The target is a host attachment protein from Ferrovibrio.

Target sequence: MAIPLPSPTWILVADASQARVFELRSLAGPLAAVPDFTMTAEDTHGFSRDLKSDRPGRAFASSDNRRAAVEPRHDPHQLAKDRFAEAIAERLNHACGEKRFVQLVVIAPPRLLGALRQDFAAAVRDIIAVEINKDLVKANQADILDHVKTALAPAG

Starting nanobody, numbered sequentially along its chain: EVQLVESGGGLVQPGGSLRLSCAASGFTFSDYYMSWVRQAPGKGLEWIGRILRSGTTNYNPSLKSLVTISRDNSKNTLYLQMNSLRAEDTATYYCARHGKERREGDIIYYYYIDYWGQGTTVTVSS

Structure prediction before any mutation:
Amino acid sequence: MAIPLPSPTWILVADASQARVFELRSLAGPLAAVPDFTMTAEDTHGFSRDLKSDRPGRAFASSDNRRAAVEPRHDPHQLAKDRFAEAIAERLNHACGEKRFVQLVVIAPPRLLGALRQDFAAAVRDIIAVEINKDLVKANQADILDHVKTALAPAG
Amino acid sequence: EVQLVESGGGLVQPGGSLRLSCAASGFTFSDYYMSWVRQAPGKGLEWIGRILRSGTTNYNPSLKSLVTISRDNSKNTLYLQMNSLRAEDTATYYCARHGKERREGDIIYYYYIDYWGQGTTVTVSS
Repeated sequence: MAIPLPSPTWILVADASQARVFELRSLAGPLAAVPDFTMTAEDTHGFSRDLKSDRPGRAFASSDNRRAAVEPRHDPHQLAKDRFAEAIAERLNHACGEKRFVQLVVIAPPRLLGALRQDFAAAVRDIIAVEINKDLVKANQADILDHVKTALAPAG
Repeated sequence: EVQLVESGGGLVQPGGSLRLSCAASGFTFSDYYMSWVRQAPGKGLEWIGRILRSGTTNYNPSLKSLVTISRDNSKNTLYLQMNSLRAEDTATYYCARHGKERREGDIIYYYYIDYWGQGTTVTVSS
């Protein structure tokens, strides 16, 4: 059984703080970095202090109980992580619409994978070939390629 | 035993249209994603597109305007409609089944082909 590699295939490698994207045109490699998709979460961490500024009683009571129809359940650090996942997904959704890739491999820890899944457009989700539940953001390209080759050619 | 049998190939003039069929048996067809793949003489395999269980389709961007994939789960049949055919569309066309989503440790597999049909040949010539 021979399977053609849909070309180009993109590989997202991300954790809660960084994301990198590589392009693969053949299973033999090489990976080519897609440099406009190197991203950090630094901007999203800057606002979490502001959300903790007041005593909860007054902010919670906001007061009047008649207005308390909405109770936020978000910790500011989790909200920052959710915003990073959303930023990654928005960029990939846009690149997918521009036909820059036809298949996606996602390499990320479980919590980020879950958030990305929710934020990817259906067009992107439909072309994910493999999800690898690992943090490989700091791995070199040879190690990333080895993981991708193993995942795209499963033991059979 | 899983079987995929393509039909509907043959000779067609440039500008013409053709609908290929793939009869599936030996499995619950409605549970599986399906693909069409082609191979022109002397060339490698080219993925045409995929159809999900829901009927949602993904296409090779270079072929998107030329092809439509559909399925009829009540007849266990996959279809490929091809329009405005050109000489470069001459190829053997294969029906292919995707394996089900599979989790193995840290890896979730969504896309891989586990069965192929024999193929049907389309020749586009004046």

All structures, gains, losses and ties described here are computational estimates rather than measurements.

Step 1. What does Y110H, in the binder's CDR3, do to the starting design?

Result: The two designs perform about equally in silico, so the start remains the reference, the best design so far. Like tyrosine, His110 lies against target Ile128, Ala129 and Glu131, pairs backbones with Ala129 and hydrogen-bonds to Glu131. The smaller polar ring appears to do the same job.

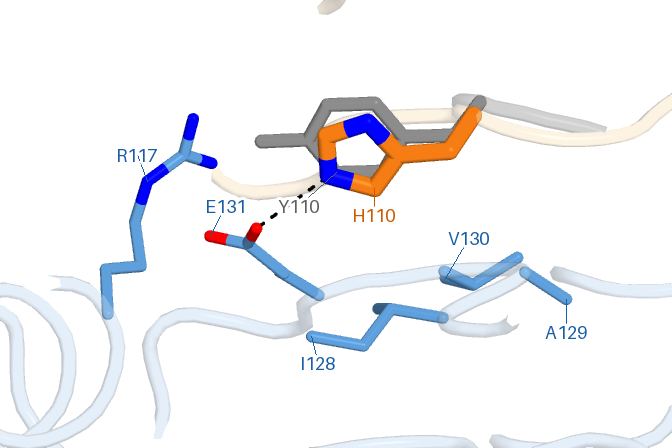
Y110H is shown with the old side chain in gray, the new one in orange and target residues, including Ile128, Ala129 and Glu131, in blue. These views use one predicted model apiece and draw its polar contacts as dashes; the text follows the consensus of the predictions, so the two can differ.

Step 2. How does the binder fare with R50Y in CDR2 and D106E in CDR3?

Result: It underperforms the reference by a wide margin in silico. In the reference, binder Arg50 only grazes target Ile127, while binder Asp106 pairs backbones with target Asn133 and forms a salt bridge to neighboring Lys134. The mutant cannot be placed reliably on the target, so contacts cannot explain the loss.

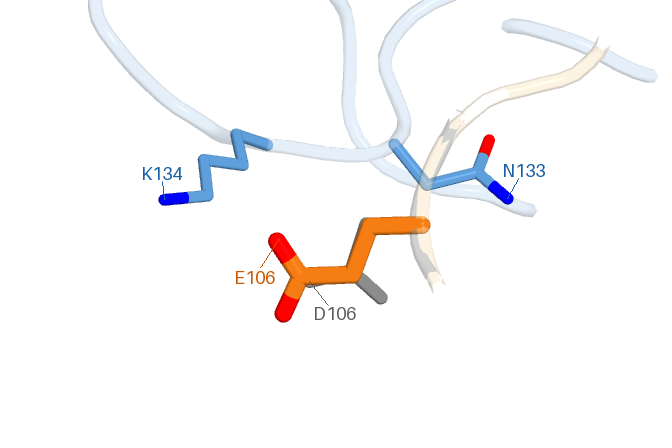
D106E appears beside target Asn133 and Lys134.

Step 3. What follows from the CDR3 mutations E104S, Y109G and Y110V?

Result: This variant underperforms in silico. Gly109 gives up tyrosine's packing against target Ala151 and Pro154, and Val110 holds on to target Ala129 but loses Ile128 and Glu131. Binder position 104 has no consistent partner either way. Lost packing and glycine's flexibility are plausible causes, though no mutation is isolated.

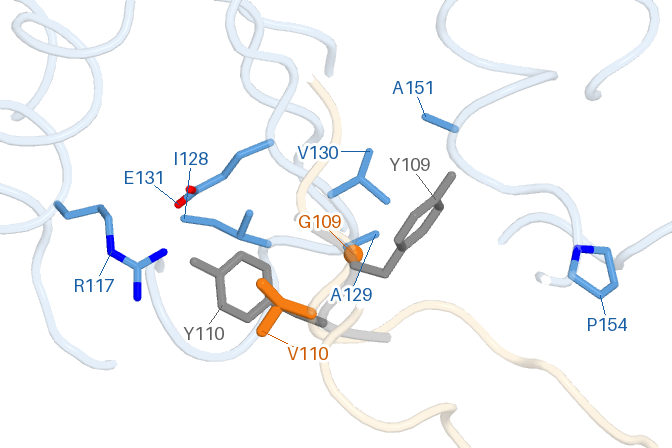
Y110V and Y109G are drawn with target Ile128, Glu131, Ala151 and Pro154.

Step 4. Where do N58R in CDR2, Y109M and Y110R leave the design?

Result: It is about level with the reference in silico. Arg58 rests on target Ile127 as asparagine does, Met109 only brushes the target, and Arg110 retains just target Ala129. The salt bridge to target Lys134 also disappears, while binder Ile108 gains packing against target Glu131. The contacts do not explain why these losses cost so little.

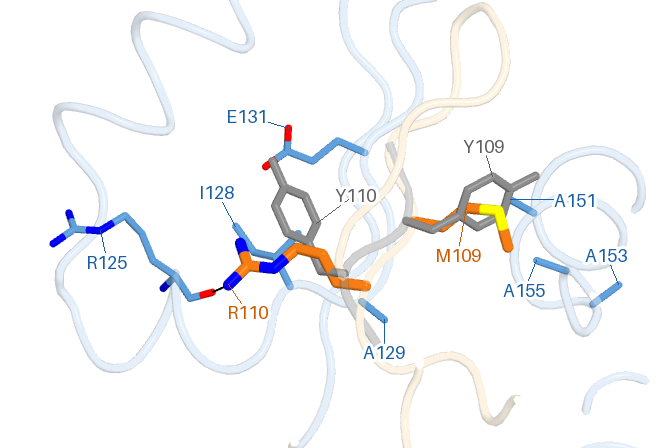
Y110R and Y109M appear near target Ala129, Glu131 and Ala151.

Step 5. What happens when CDR3 takes Y110P, I113L and Y115F?

Result: The design underperforms severely in silico, and no dependable bound structure emerges. In the reference, binder Ile113 touches target Ile3, and binder Tyr115 makes no lasting contact. Proline lacks an amide hydrogen and may disrupt the backbone pairing of position 110 with target Ala129, but that is an inference.

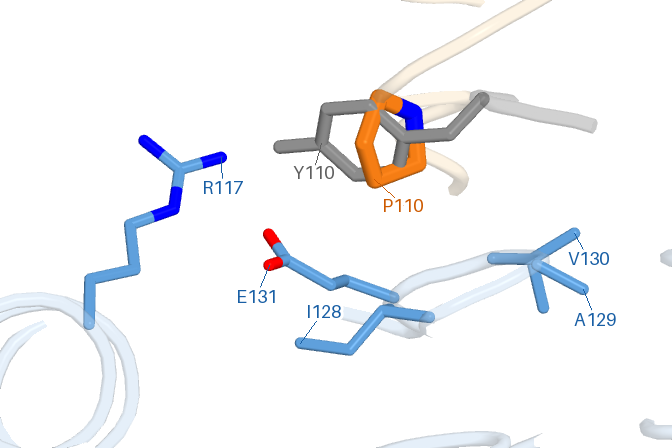
Y110P is shown with target Arg117 and Ile128 through Glu131.

Step 6. How does Y110D do on its own?

Result: In silico, it underperforms the reference. Asp110 keeps target Ile128 and the backbone bond to Ala129, and even forms a salt bridge with target Arg117. However, the hydrogen bond to target Glu131 gives way to a close approach of two negative charges. That repulsion, along with reduced packing, probably outweighs the new attraction.

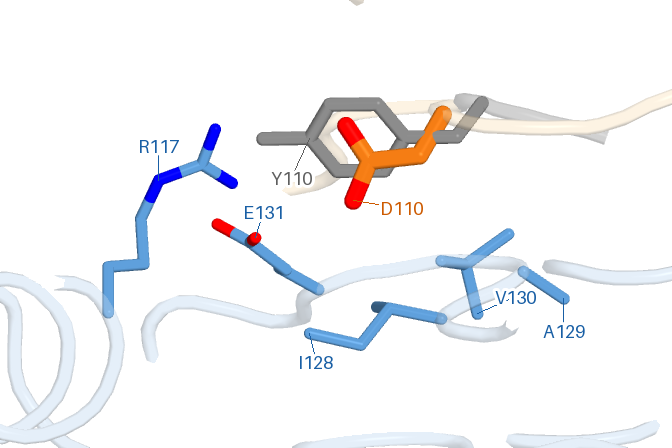
Y110D is drawn with target Arg117, Ile128 and Glu131.

Step 7. What is the effect of I108T with Y111F, both in CDR3?

Result: The pair outperforms the starting design in silico, and both mutations enter the reference. Thr108 preserves the backbone bond to target Glu131. Whereas Tyr111 contacts only target Ala129, Phe111 also reaches Asp126, Ile127 and Ile128. Removing the hydroxyl may let the ring settle against this loop, although Thr108 could contribute too.

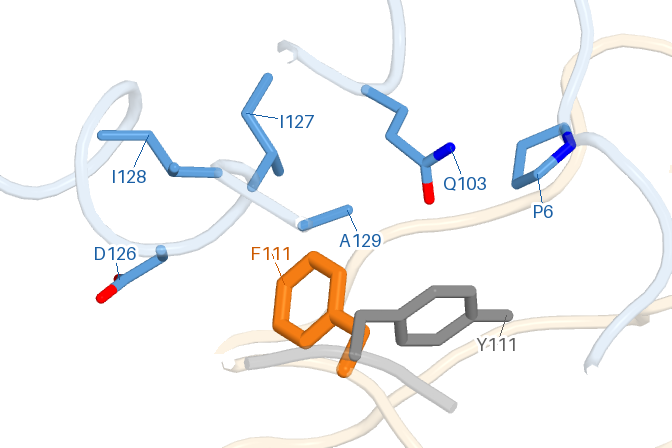
Y111F appears with target Asp126 through Ala129.

Step 8. What if the same positions receive T108K and F111E?

Result: The variant greatly underperforms in silico. Both backbone bonds survive, and binder Arg50 gains a hydrogen bond to the backbone of target Val102, but Glu111 loses target Asp126, Ile127 and Ile128. A carboxylate likely suits this nonpolar and acidic stretch poorly. Any cost of Lys108 cannot be separated out.

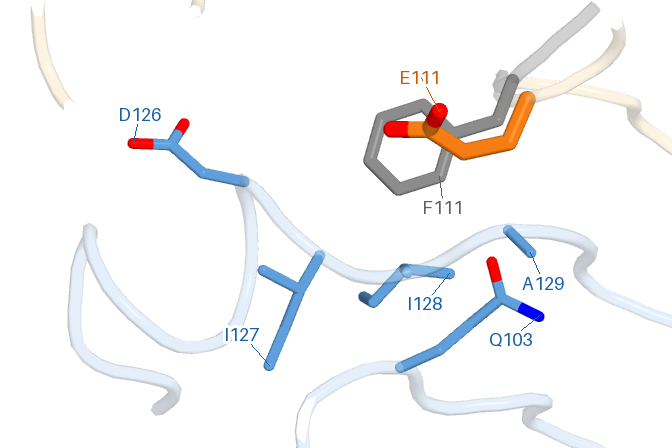
F111E is shown near target Asp126, Ile127 and Ile128.

Step 9. How do R50K, Y110F and F111Y compare with the reference?

Result: Together they underperform it in silico. Lys50 only skims the target. Phe110 still packs, but has no hydroxyl to bond with target Glu131, and Tyr111 trades target Asp126 through Ile128 for Ile3 and Pro6. Either aromatic swap could matter, and new framework contacts with target Val102 and Pro8 do not make up the difference.

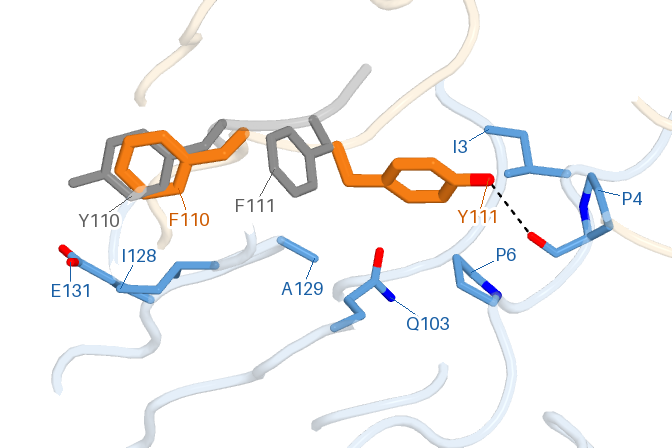
F111Y and Y110F are drawn with target Ile3, Pro6, Ala129 and Glu131.

Step 10. What comes of Y109R, F111K and I113N?

Result: This combination underperforms in silico. Arg109 hydrogen-bonds to the target backbone at Thr150, Ala151 and Ala153, and Lys111 does so at Asp126. Yet position 111 loses target Ile127 and Ile128, and Asn113 leaves target Ile3. Added hydrogen bonds need not help, perhaps because polar groups must shed water to form them.

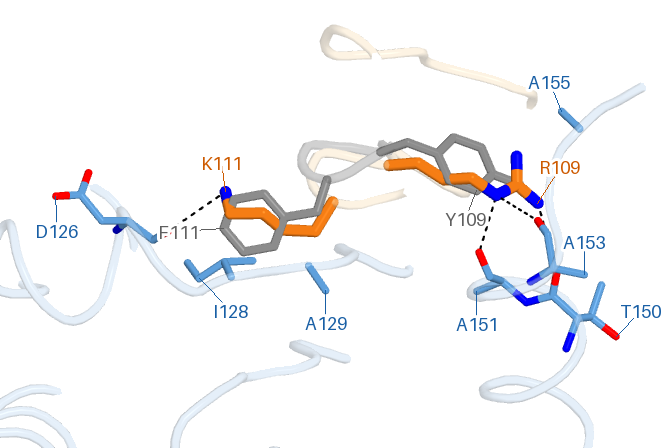
F111K and Y109R appear with target Asp126, Thr150, Ala151 and Ala153.

Step 11. How does the design respond to D106N and Y110P?

Result: It underperforms heavily in silico, with no trustworthy placement on the target. Asn106 removes the charge that pairs with target Lys134, and Pro110 constrains the backbone opposite target Ala129. The resemblance to step 5 points toward proline, though neither step tests it alone.

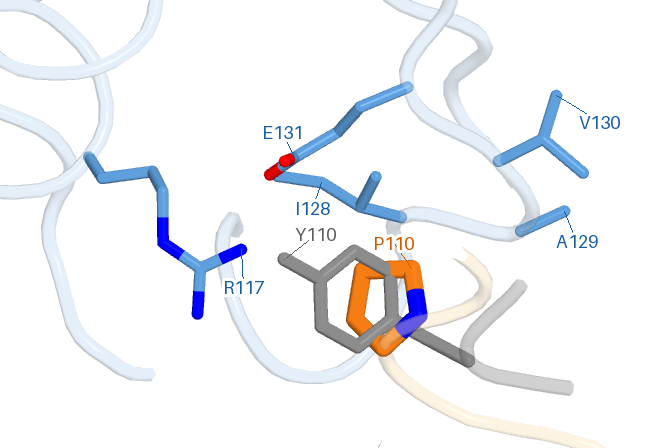
Y110P is drawn beside target Ile128, Ala129 and Glu131.

Step 12. What does the single mutation F111R do?

Result: It roughly ties in silico, and the reference keeps Phe111. Arg111 gives up target Ile127 and Ile128, but still lies against Asp126 and Ala129 and hydrogen-bonds to the target backbone at Arg125 and Asp126. Binder Trp47 also meets target Val102. These gains seem to offset the lost packing, so a ring is not essential here.

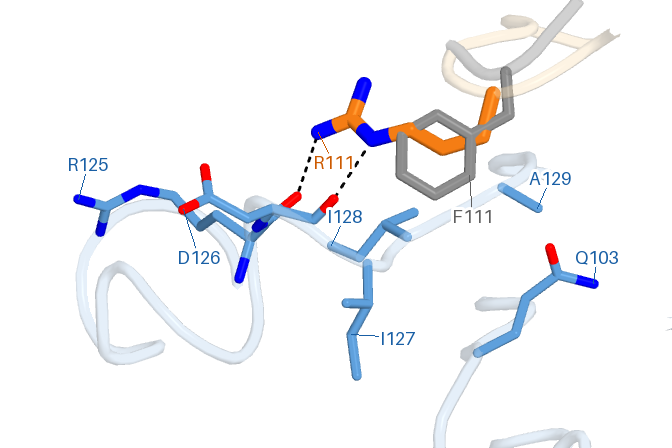
F111R is shown with target Arg125, Asp126 and Ala129.

Step 13. How do T108I, Y110L and F111H perform together?

Result: They about match the reference in silico and are not kept. All three positions retain their backbone bonds. Leu110 touches target Ile128 and Glu131 without tyrosine's side-chain hydrogen bond, and His111 exchanges packing for a bond to the backbone of target Asp126. New contacts may compensate, including binder Tyr33 with target Asp126 and binder Trp47 with target Val102.

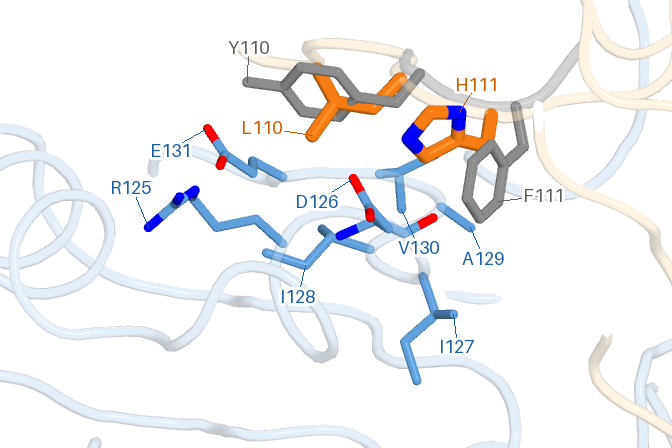
F111H and Y110L appear with target Asp126, Ile128 and Glu131.

Step 14. What happens with Y109V alone?

Result: Valine outperforms tyrosine in silico and joins the reference. Position 109 shifts its packing from target Ala151 to Val130, and binder Ile107 gains contact with target Ile132. Both new partners lie in the target strand that CDR3 runs alongside. Beta-branched valine favors an extended backbone, which may improve the fit between the two.

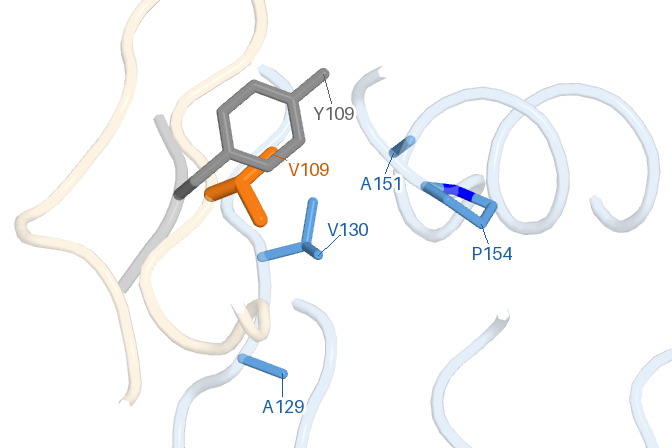
Y109V is drawn with target Val130, Ala151 and Pro154.

Step 15. What do R102K, D106S and F111D do in CDR3?

Result: In silico, the design underperforms by a large margin. Binder Lys102 keeps arginine's contact with target Ala155, but Ser106 loses target Lys134 and Asp111 loses target Ile127 and Ile128. As in step 8, an acid near target Asp126 is a likely cause, though again it is not isolated.

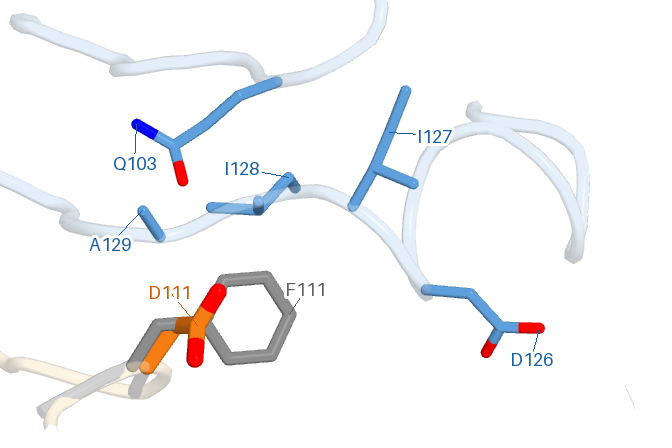
F111D appears near target Asp126, Ile127 and Ile128.

Step 16. How does R50Y fare alongside F111L?

Result: The effect is about neutral in silico, leaving the reference unchanged. Leu111 reproduces phenylalanine's contacts with target Ile127 through Ala129. Tyr50 replaces arginine's glancing contacts with packing against target Ile127 and a bond to the backbone of target Val102. Its tolerance here casts suspicion on D106E in step 2, although the background differs.

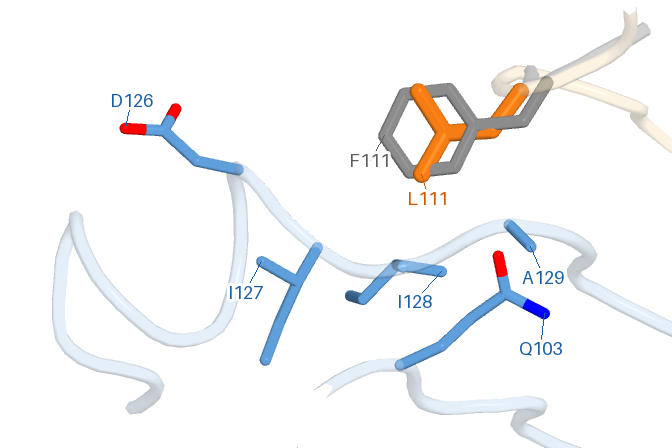
F111L is shown with target Ile127, Ile128 and Ala129.

Step 17. What is the outcome of N58I, F111I and I113V?

Result: The variant outperforms the reference in silico, and all three mutations are kept. Asn58 makes only faint contact with target Ile127 in the reference, whereas Ile58 sits against both Ile127 and Val102. Ile111 preserves phenylalanine's contacts, and Val113 eases away from target Ile3. Binder Arg50 gains a hydrogen bond to target Gln103, while binder Asp106 loses target Lys134. Better nonpolar coverage by Ile58 is a plausible explanation, but the gain belongs to the set.

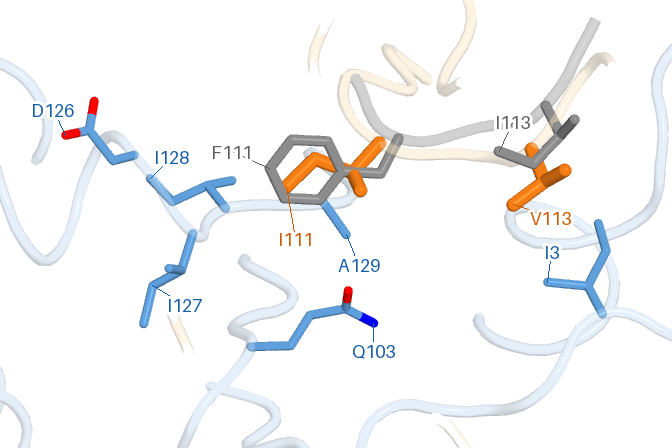
F111I and I113V are drawn with target Ile3 and Ile127 through Ala129.

The step 17 design is the overall best. It carries N58I, I108T, Y109V, Y111I and I113V relative to the start, which it far outperforms in silico, and its interface is predicted with confidence.

Final sequence: EVQLVESGGGLVQPGGSLRLSCAASGFTFSDYYMSWVRQAPGKGLEWIGRILRSGTTIYNPSLKSLVTISRDNSKNTLYLQMNSLRAEDTATYYCARHGKERREGDITVYIYVDYWGQGTTVTVSS

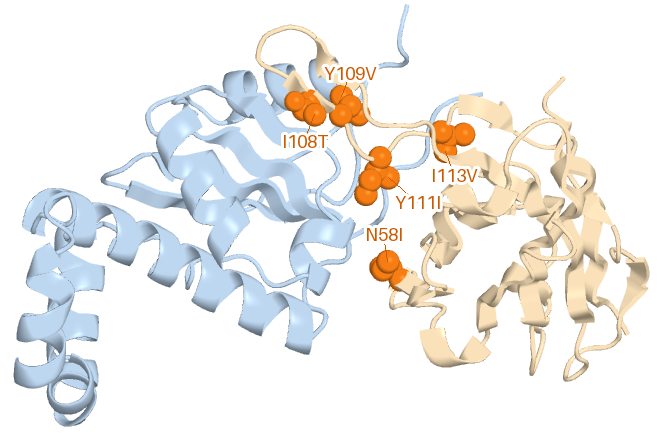
The whole final complex shows the target in pale blue, the binder in pale orange and the side chains that differ from the start as orange spheres.

Against this target, the predictions favor an extended CDR3 whose backbone pairs with the target's: binder position 106 with Asn133, 108 with Glu131, and 110 and 111 with Ala129. Along that stretch, the best design uses Asp106 and Thr108, with nonpolar Ile107 and compact Val109 meeting target Ile132 and Val130. Tyrosine or histidine at 110 both packs and hydrogen-bonds to target Glu131, though leucine and arginine are tolerated in combinations. At 111, isoleucine, leucine or phenylalanine covers target Ile127 through Ala129, and arginine offers a comparable polar alternative.

Around this core, the predictions favor nonpolar coverage. Binder Ile58, Trp47 and Pro61 gather around target Val102, while framework Val37, Leu45, Tyr94 and Trp116 meet the target's N-terminus.

The predictions disfavor aspartate at binder position 110. On the evidence of combined mutations only, they also disfavor proline at 110, an acid at 111 and, more tentatively, glycine at 109, glutamate at 106 and making 109, 111 and 113 charged or polar all at once.